Biochemist: The target is the accessory Sec system protein Asp3 from Streptococcus ratti, possibly one domain of it.
Target sequence: MYWKRVSNLNYLYGSSIHINGRKIRFYNELMPPSLLIQEWNSLSSYQSNQLQPDLPLLKKGSLYQISSYIQLVPEKSLYVRIEFFDRFSQLIDFKIFKEMTGQFRYPESAYSYRIQLVNAGCQSIEFDHLLLQSCS
Starting binder, a minibinder of 76 residues: QFSELYRILGIIKDLIDASPFSKKEKRRLFKRFEKNMRLQQRVQKRIRHSKHRPKELKKLRKINKRASKLIRRLIA

Structure prediction before any mutation:
Amino acid sequence: MYWKRVSNLNYLYGSSIHINGRKIRFYNELMPPSLLIQEWNSLSSYQSNQLQPDLPLLKKGSLYQISSYIQLVPEKSLYVRIEFFDRFSQLIDFKIFKEMTGQFRYPESAYSYRIQLVNAGCQSIEFDHLLLQSCS
Amino acid sequence: QFSELYRILGIIKDLIDASPFSKKEKRRLFKRFEKNMRLQQRVQKRIRHSKHRPKELKKLRKINKRASKLIRRLIA
């Protein structure tokens, strides 16, 4: 998962973004805590001009691992949140990874999911990617 | 504006609910965060009008610092 260039962060004061290849250096100390900084969706959204999903299809009941390649100032100033939805777009479960890494089982009843970066007081972010892998 | 507030409050509610704190402490923490977020919205509105911008930016940094302290306690 790479940084998405279309973001609601354009409405925040004092944001600056520097791009070097796939790496993003993001600076904004004025963001409210618990703001979603980035969101990757497993479903496409015609309404948001997202014609392709950001995330792959997952196998129900399988175990997956998230790993992060990110530098934060200060430390522990972001966390990862995952939401799982049924066929009717109702939230069935969520997971929080406090150290930007962790394992989850894709729920048997899940139809879709989304992965979120949540602000916990960041001043700057150097973001390369998040990695989603099956656990064999 | 109001949809963003509810979205943020929902996210912090989930974080608080996932914590090991008691029911009473969870209610207290959510109430503190809700008050902080409502104050933040008022300050951001004043900043958009450009009057007293440096003073309002200083307030916003303090408000965000207090809320970040609460969140970092939850993710520690």
């Amino acid at each position: 998962m790479y940084w998405k260039r279309v973001s609601n962060l354009n409405y925040l004061y004092g944001s600056s973004i520097h791009i070097n290849g796939r790496k993003i250096r993001f600076y904004n100390e004025l963001m409210p805590p618990s703001l979603l900084i980035q969101e990757w969706n497993s479903l496409s959204s015609y309404q948001s001009n997202q014609l392709q999903p950001d995330l792959p299809l997952l196998k129900k009941g399988s175990l997956y691992q998230i790993s992060s390649y990110i530098q934060l100032v200060p430390e522990k100033s972001l966390y990862v949140r995952i939401e799982f939805f049924d066929r009717f777009s109702q939230l069935i479960d969520f997971k929080i990874f406090k150290e930007m890494t962790g394992q989850f089982r894709y729920p048997e009843s899940a139809y879709s999911y989304r992965i979120q970066l949540v602000n916990a007081g960041c001043q700057s972010i150097e973001f390369d990617h998040l990695l989603l892998q099956s656990c064999s | 504006q109001f949809s963003e507030l509810y979205r943020i409050l929902g996210i912090i509610k989930d974080l608080i609910d996932a914590s090991p704190f008691s029911k009473k402490e969870k209610r207290r923490l959510f109430k503190r965060f809700e008050k902080n977020m409502r104050l933040q919205q008022r300050v951001q509105k004043r900043i958009r009008h450009s009057k007293h911008r440096p003073k309002e930016l200083k307030k916003l940094r303090k408000i965000n610092k207090r809320a970040s302290k609460l969140i970092r306690r939850l993710i520690a």
All structures here are computed, and every change in binding is a model's judgement of each variant's predicted interface, not a measurement. The first mutation is glutamine 40 to phenylalanine. Gln40 sits on the binder's helix 2 and lies against the target's Pro32. What does an aromatic ring do there?

Structural biologist: It is expected to make no real difference, so the parent sequence stays as it is. Phe40 rests against the same target residue, Pro32, as glutamine did. Further along helix 2, the binder's Ile47 loses its contact with the target's Tyr13. A likely reason for the flat result is that the glutamine's carbon chain already covers the proline, leaving the ring little to add.

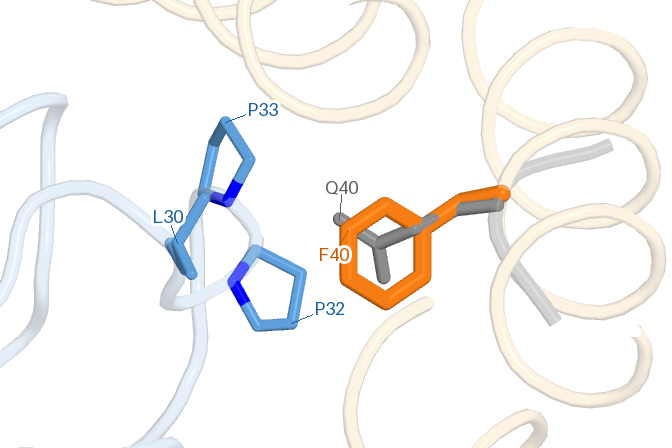
Glutamine 40 to phenylalanine, with the old side chain in gray, the new one in orange and the target's Leu30, Pro32 and Pro33 in blue. Dashes in these pictures mark polar contacts in a single prediction; some don't hold up in repeat predictions, and the text doesn't count them.

Biochemist: Next is alanine 18 to serine, on helix 1. Ala18 only grazes the target's Ile96. Does a small polar group matter at that edge?

Structural biologist: Hardly at all: binding is expected to stay about level, and the mutation is not kept. Ser18 brushes Phe94 as well as Ile96, but neither contact is substantial. Ile47 again loses Tyr13. Both side chains are small, which probably explains why so little changes.

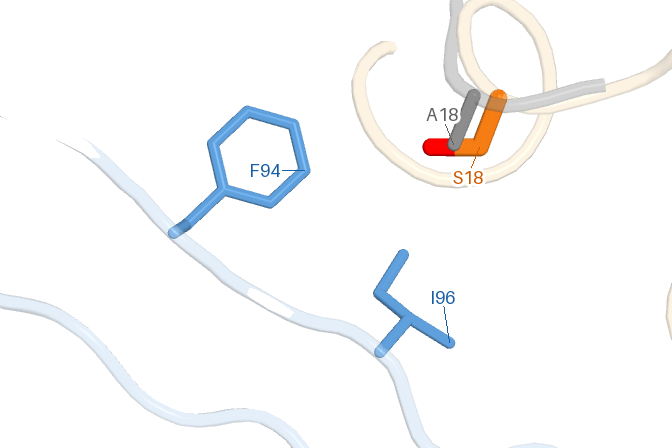
Alanine 18 to serine, shown with the target's Phe94 and Ile96.

Biochemist: Isoleucine 8 to methionine, also on helix 1. Ile8 lies against three target residues: Pro32, Ser34 and Leu35. Can a longer, more flexible side chain take over?

Structural biologist: It can, with no expected gain or loss, so the parent sequence still holds. Met8 keeps all three contacts, while Met37 on helix 2 lets go of Pro32. The two side chains are similarly greasy, and that may be why the model treats them as interchangeable here.

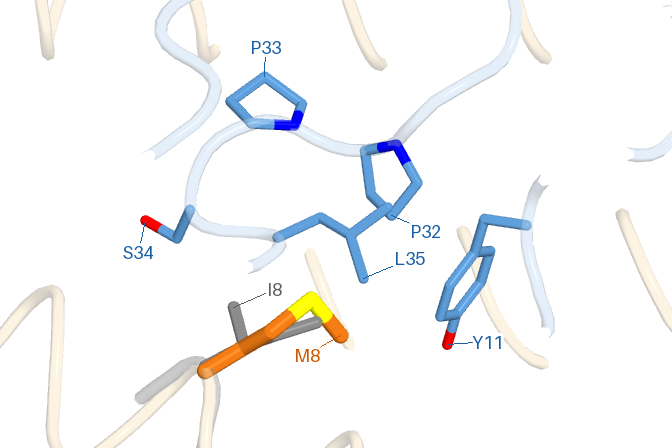
Isoleucine 8 to methionine, shown with the target's Tyr11, Pro32, Pro33, Ser34 and Leu35.

Biochemist: Leucine 15 to phenylalanine. Leu15 is on helix 1 and reaches the target's strands, where it sits against Tyr79 and Ile96. Both neighbors are hydrophobic, so what happens with a bigger hydrophobic group?

Structural biologist: This mutant is expected to hurt binding badly, and it is dropped. The model no longer settles on a position for the binder, so there are no new contacts to compare with the old ones. One plausible reading is size: phenylalanine is bulkier than leucine, and the space beside Tyr79 and Ile96 may not admit it.

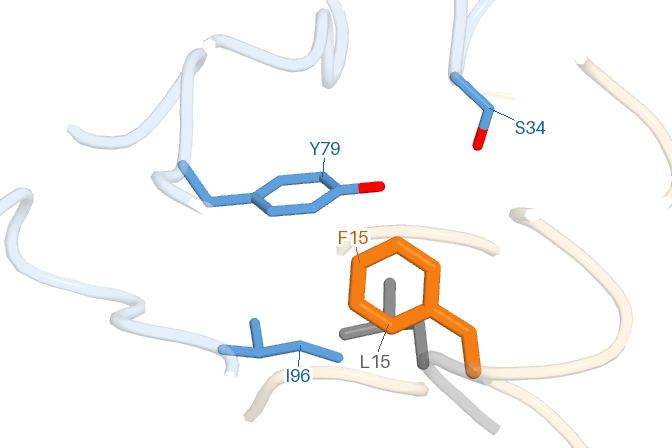
Leucine 15 to phenylalanine, shown with the target's Ser34, Tyr79 and Ile96.

Biochemist: Methionine 37 to leucine, on helix 2. Met37 rests on the target's Pro32. Does a shorter, branched side chain still serve?

Structural biologist: Binding is expected to hold steady, and the parent sequence is unchanged. The contact itself weakens, since Leu37 merely skims Pro32. That the loss costs nothing suggests this one contact carries little weight.

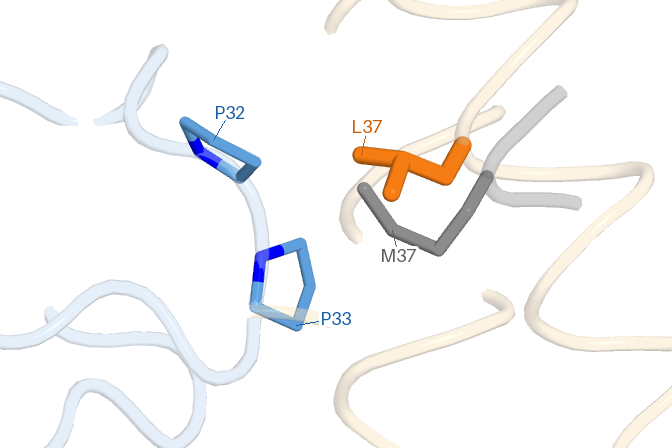
Methionine 37 to leucine, shown with the target's Pro32 and Pro33.

Biochemist: Now a double mutant: arginine 7 to aspartate on helix 1, and leucine 60 to tyrosine on helix 3. Arg7 forms a salt bridge with the target's Glu39 and lies along Leu36. Leu60 covers the target's Leu30.

Structural biologist: Together they are expected to hurt, so neither is carried forward. Asp7 has no lasting contact with the target. Tyr60 still covers Leu30 and adds a hydrogen bond from its side chain to that residue's backbone, and the binder's Arg61 also moves against Leu30. Elsewhere, Ile11 loses Arg81, Met37 loses Pro32 and Ile47 loses Tyr13. Putting a negative charge where a positive one paired with Glu39 is a reasonable suspect, but the two mutations are not separated.

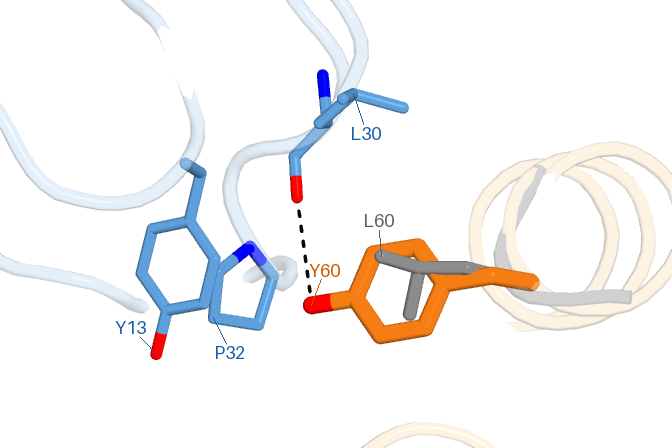
Leucine 60 to tyrosine, one of this mutant's two mutations, shown with the target's Tyr13, Leu30 and Pro32.

Biochemist: Isoleucine 12 to phenylalanine, on helix 1. Ile12 does little at the interface beyond grazing the target's Ser34. Is there anything to win from a larger ring?

Structural biologist: A great deal: this mutation is expected to help strongly, and it becomes part of the parent sequence. Yet Phe12 grazes Ser34 just as isoleucine did. Around it, Met37 gains Pro33 and Ile71 gains Tyr79, while Arg7 loses Leu36 and Ile8 loses Leu35. Those exchanges roughly balance, so the contacts do not explain so large a gain.

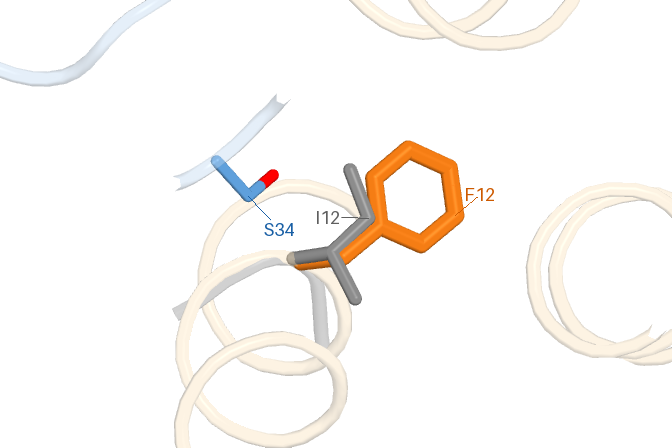
Isoleucine 12 to phenylalanine, shown with the target's Ser34.

Biochemist: On the parent sequence with Phe12, consider glutamine 40 to histidine plus isoleucine 75 to leucine. Gln40 still lies on Pro32. Ile75, near the end of helix 3, sits against the target's Tyr79 and Lys98.

Structural biologist: No clear change is expected from the pair, and neither is kept. His40 stays on Pro32, adds Tyr13, and hydrogen-bonds through its side chain to the backbone of Leu30. Leu75 holds both Tyr79 and Lys98. Ile8 regains Leu35, Phe33 reaches Ser34 and Gln44 reaches Tyr13, whereas Ile71 gives up Tyr79. More contacts do not bring a better prediction here.

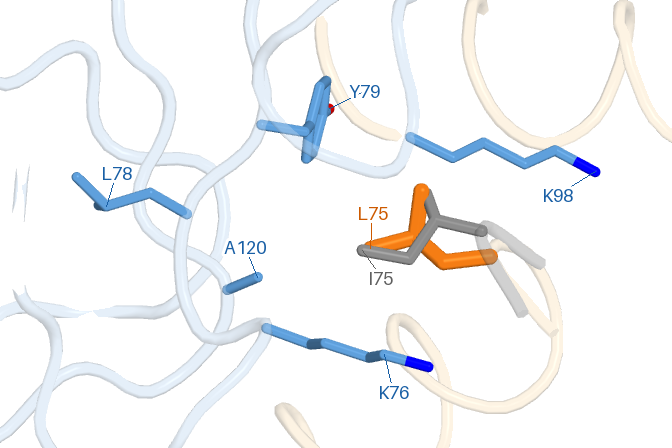
Isoleucine 75 to leucine, one of this mutant's two mutations, shown with the target's Lys76, Leu78, Tyr79, Lys98 and Ala120.

Biochemist: Glutamate 4 to methionine, near the start of helix 1. Glu4 has only glancing contact with the target's Asn10, Pro32 and Leu35. Does swapping its charge for a greasy chain pay off?

Structural biologist: Not by itself; binding is expected to be about the same, and the parent sequence stays put. Met4 does make firmer contact, resting against Tyr11 and Pro32. A hydrophobic chain suits such neighbors better than a charged one, but that improvement seems too small to register.

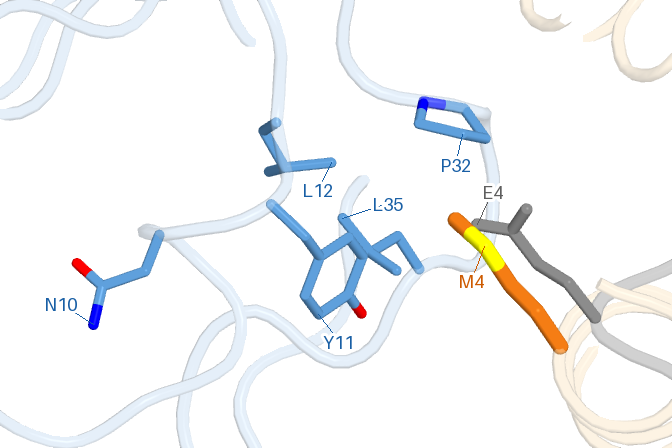
Glutamate 4 to methionine, shown with the target's Asn10, Tyr11, Leu12, Pro32 and Leu35.

Biochemist: The same glutamate 4 to methionine, now joined by isoleucine 8 to leucine. In this parent sequence Ile8 covers Pro32 and Ser34 but not Leu35.

Structural biologist: This pair is expected to help, and both mutations are carried forward. Met4 now lies against Leu35, and Leu8 covers Leu35 along with Pro32 and Ser34. On helix 2, Gln44 picks up Pro32. Better hydrophobic cover of Leu35 is a fair inference for the gain. Because methionine 4 alone changes nothing, leucine 8 appears to be needed, but whether it would suffice without methionine 4 is untested.

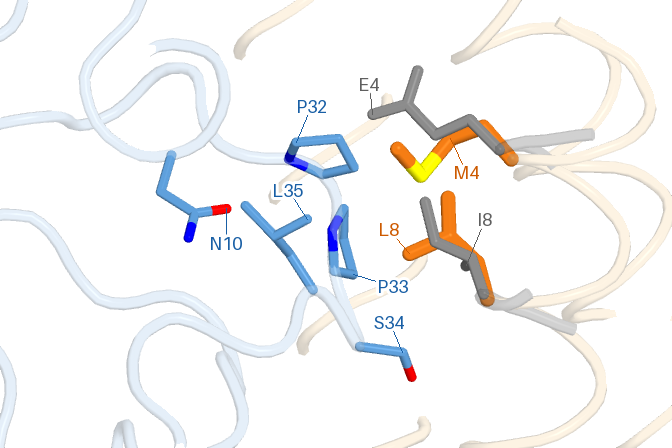
Isoleucine 8 to leucine and glutamate 4 to methionine, shown with the target's Asn10, Pro32, Pro33, Ser34 and Leu35.

Biochemist: With Met4, Leu8 and Phe12 in the parent sequence, take aspartate 14 to threonine and alanine 76 to glutamine. Asp14, on helix 1, forms a salt bridge with the target's Arg81 and also touches Phe94. Ala76, the final residue, has no steady contact.

Structural biologist: The pair is expected to leave binding roughly where it was, so the parent sequence is retained. Thr14 replaces the salt bridge with a hydrogen bond to Arg81 and stays against Phe94, which Ala18 now meets too. Gln76 just brushes Lys98. Perhaps the remaining polar link to Arg81 is enough to make up for the lost charge.

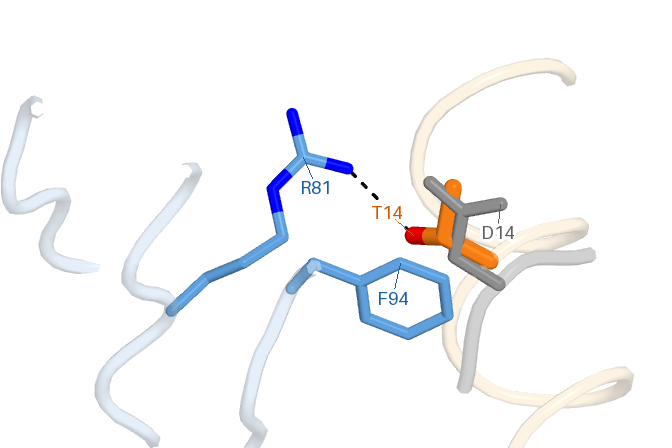
Aspartate 14 to threonine, one of this mutant's two mutations, shown with the target's Arg81 and Phe94.

Biochemist: Serine 68 to alanine with isoleucine 75 to leucine, both on helix 3. The Ser68 side chain hydrogen-bonds to the backbone of the target's Gly121, and Ile75 still covers Tyr79 and Lys98.

Structural biologist: Again, little movement is expected either way, and neither mutation is adopted. Ala68 cannot make that hydrogen bond and only skims Pro33, Ala120 and Gly121. Leu75 keeps both of its contacts. On helix 2, Met37 gains Pro32 as Gln44 loses it. The bond to Gly121 may simply contribute little.

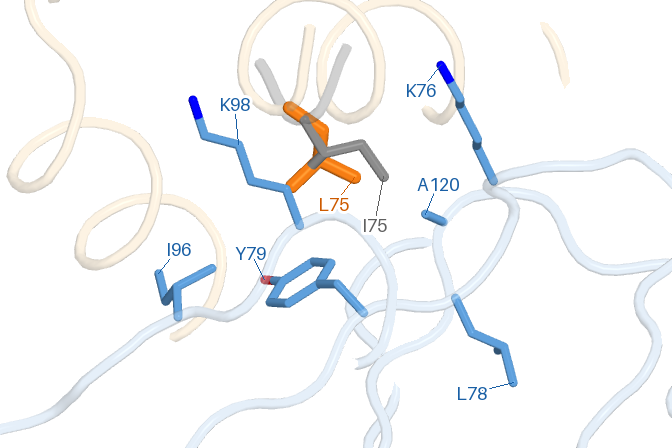
Isoleucine 75 to leucine, one of this mutant's two mutations, shown with the target's Lys76, Leu78, Tyr79, Ile96, Lys98 and Ala120.

Biochemist: Isoleucine 75 to tryptophan puts a far larger side chain at that same place on helix 3, beside Tyr79 and Lys98. Does the extra surface help?

Structural biologist: No, it is expected to hurt severely, and the parent sequence stands. Trp75 touches Lys76 in addition to Tyr79 and Lys98, Leu8 gains a backbone hydrogen bond to Ser34, and Asn64 gains a side-chain one to the backbone of Leu30. Against that, Asp14 no longer rests on Arg81, Gln44 leaves Pro32, and Ser68 loses its hydrogen bond to Gly121. The likely problem is bulk, with the large ring system disturbing how the rest of the binder sits.

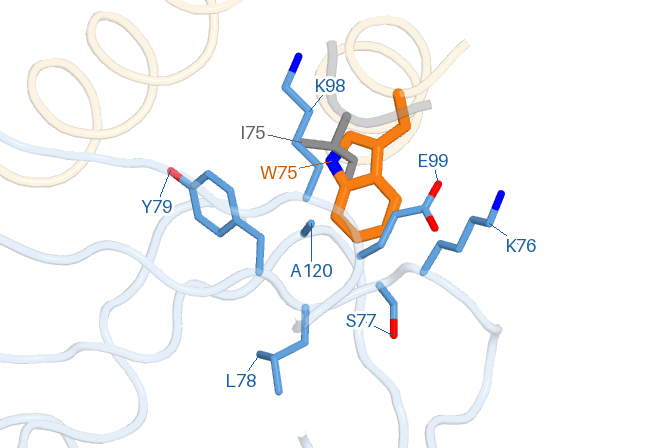
Isoleucine 75 to tryptophan, shown with the target's Lys76, Ser77, Leu78, Tyr79, Lys98, Glu99 and Ala120.

Biochemist: Isoleucine 11 to asparagine on helix 1, together with alanine 67 to methionine on helix 3. Ile11 lies against the target's Ser34, Leu36 and Arg81, and Ala67 against Pro33.

Structural biologist: A large loss is expected, and both are discarded. Asn11 hydrogen-bonds through its side chain to Arg81 and to the backbone of Ser34, but it abandons Leu36. Met67 still covers Pro33. Leu8 and Phe12 gain backbone hydrogen bonds to Ser34, yet Phe33 and Met37 both leave Pro33, Gln44 leaves Pro32, and Asp14 comes near the target's Glu83, which carries the same charge. A polar group facing Leu36 is a plausible cause, although methionine 67 could share the blame.

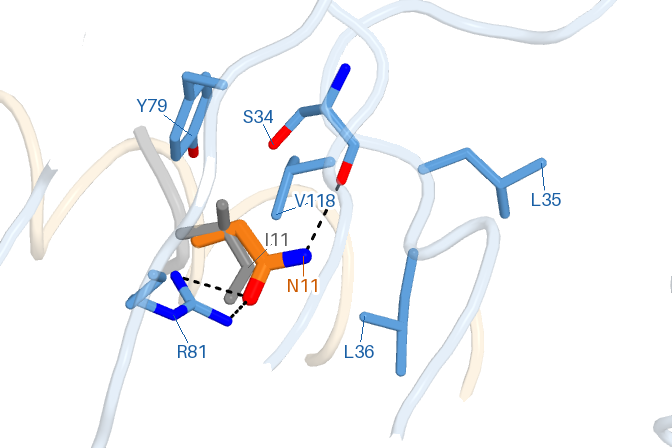
Isoleucine 11 to asparagine, one of this mutant's two mutations, shown with the target's Ser34, Leu35, Leu36, Tyr79, Arg81 and Val118.

Biochemist: Aspartate 14 to threonine returns, this time with glutamine 40 to histidine. Asp14 has its salt bridge to Arg81 and its contact with Phe94, and Gln40 lies on Pro32.

Structural biologist: This combination is expected to hurt, so the parent sequence is kept. Thr14 behaves as before, with a hydrogen bond to Arg81 and contact with Phe94, and His40 remains on Pro32. Ala18 gains Phe94, and Asn64 gains a side-chain hydrogen bond to the backbone of Glu29. Gln44, however, loses both its hydrogen bond to the backbone of Leu30 and its contact with Pro32. Threonine 14 was tolerated alongside glutamine 76, which points toward histidine 40 without proving it.

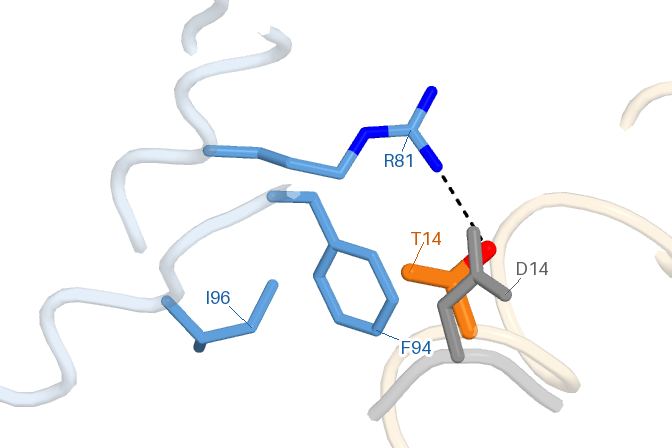
Aspartate 14 to threonine, one of this mutant's two mutations, shown with the target's Arg81, Phe94 and Ile96.

Biochemist: Isoleucine 11 to phenylalanine keeps that helix 1 position hydrophobic but enlarges it. Can it still serve Ser34, Leu36 and Arg81?

Structural biologist: Largely, and binding is expected to come out even, so isoleucine stays. Phe11 holds Leu36 and Arg81 and trades Ser34 for Val118. Leu8 gains a backbone hydrogen bond to Ser34, Phe33 shifts from Pro33 to Ser34, and Asp14 no longer rests on Arg81. Keeping a hydrophobic group against Leu36 may be what makes the larger ring acceptable.

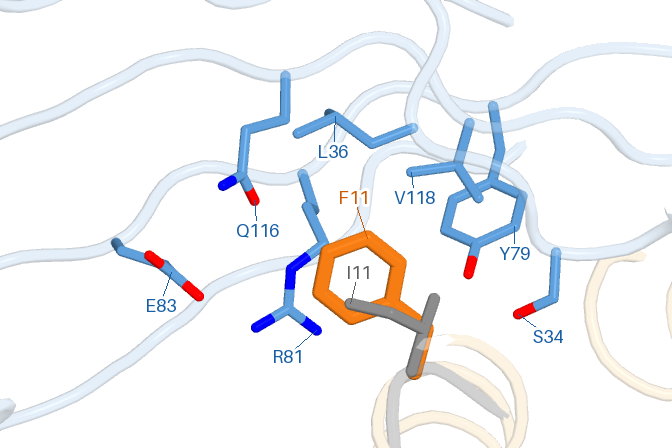
Isoleucine 11 to phenylalanine, shown with the target's Ser34, Leu36, Tyr79, Arg81, Glu83, Gln116 and Val118.

Biochemist: Serine 68 to alanine on its own, then. Does removing the hydrogen bond to Gly121 show a cost when nothing else changes?

Structural biologist: None that stands out; binding is expected to be much the same, and serine remains in the parent sequence. Ala68 lightly touches Pro33, Ala120 and Gly121. Met37 gains Pro32 and Gln44 loses it, as in the earlier pair. This supports the inference that the hydrogen bond is dispensable.

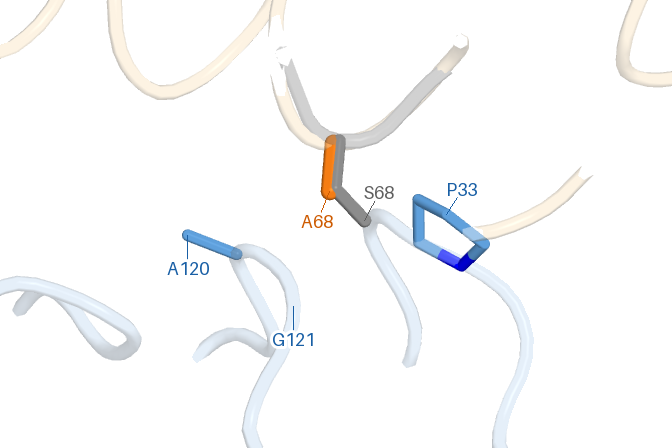
Serine 68 to alanine, shown with the target's Pro33, Ala120 and Gly121.

Biochemist: Glutamine 40 to histidine with serine 68 to alanine. One residue lies on Pro32, and the other bonds to the backbone of Gly121.

Structural biologist: The two together are expected to hurt, and neither is taken up. His40 keeps Pro32 and adds a side-chain hydrogen bond to the backbone of Leu30. Ala68 is left with the same faint contacts as before. Phe33 gains Ser34 and Asn64 gains the backbone of Glu29, but Gln44 once more loses both Leu30 and Pro32. Since alanine 68 alone is harmless, histidine 40 is again the likelier cause, perhaps by displacing Gln44 from Leu30.

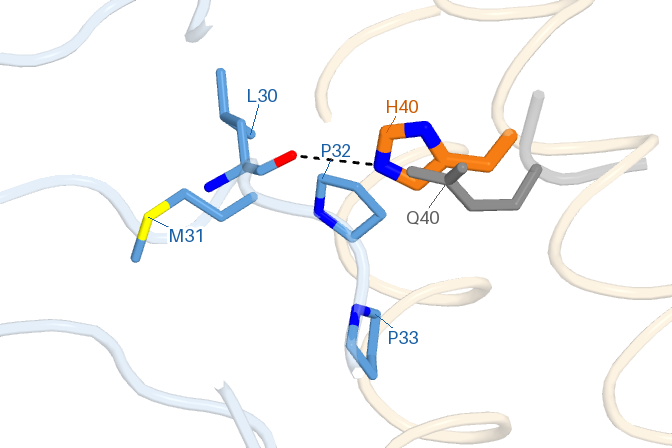
Glutamine 40 to histidine, one of this mutant's two mutations, shown with the target's Leu30, Met31, Pro32 and Pro33.

Biochemist: And isoleucine 75 to leucine without a partner, still facing Tyr79 and Lys98?

Structural biologist: Binding is expected to stay level, so isoleucine is kept. Leu75 holds Tyr79 and Lys98, and Met37 gains Pro32. Leucine and isoleucine are the same size and equally nonpolar, which fits their being interchangeable here.

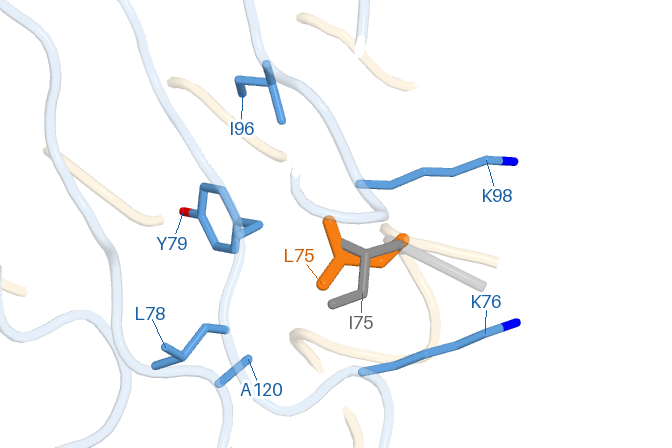
Isoleucine 75 to leucine, shown with the target's Lys76, Leu78, Tyr79, Ile96, Lys98 and Ala120.

Biochemist: Which sequence is the best overall?

Structural biologist: It is the parent sequence carrying glutamate 4 to methionine, isoleucine 8 to leucine and isoleucine 12 to phenylalanine. It is expected to bind far better than the starting design, and the model is confident in its interface, though real binding remains unknown.
Best sequence: QFSMLYRLLGIFKDLIDASPFSKKEKRRLFKRFEKNMRLQQRVQKRIRHSKHRPKELKKLRKINKRASKLIRRLIA

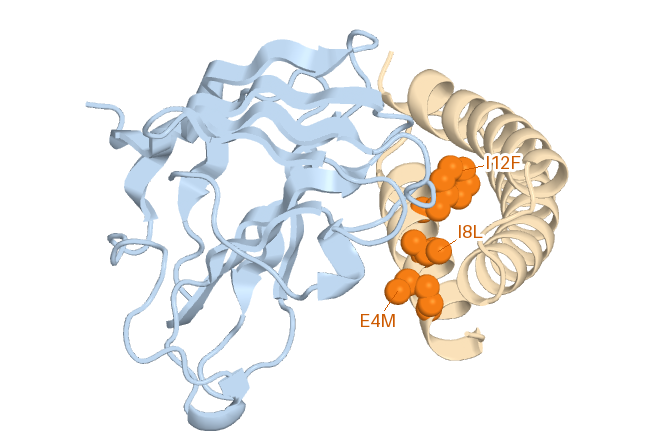
The whole complex, with the target in pale blue, the binder in pale orange and the side chains that differ from the start as orange spheres.

Biochemist: So what does this target want from a binder?

Structural biologist: The predictions favor a hydrophobic face on helix 1 for the target's loop from Pro32 to Leu36. Leucine at 8, with methionine at 4, covers Leu35. Position 11 accepts isoleucine or phenylalanine, while asparagine appears only in a much weaker pair. Leucine is favored at 15, where phenylalanine is strongly disfavored. Phenylalanine is clearly favored at 12, for reasons the contacts do not reveal.

Biochemist: And the other two helices?

Structural biologist: On helix 2, Gln40 and Gln44 work around Leu30 and Pro32. Phenylalanine is tolerated at 40, but histidine is best avoided in the final background, where both pairs containing it do worse. On helix 3, position 75 suits a medium-sized hydrophobic residue, either isoleucine or leucine, against Tyr79 and Lys98; tryptophan is too much. Leu60, Ala67 and Ile71 add hydrophobic contacts with the Leu30 to Ser34 stretch, and Ile71 also reaches Tyr79 and Ala120.

Biochemist: Where do charge and polarity belong?

Structural biologist: At the rim, matched to the target. Arg61 pairs with Glu29 and Asp14 with Arg81, although threonine at 14 is tolerated in one pair. Aspartate at 7, facing Glu39, is a poor bet, with the caveat that it was tried only alongside tyrosine 60. Ser68's hydrogen bond looks optional. Above all, the predictions favor side chains that fit over those that merely add contacts.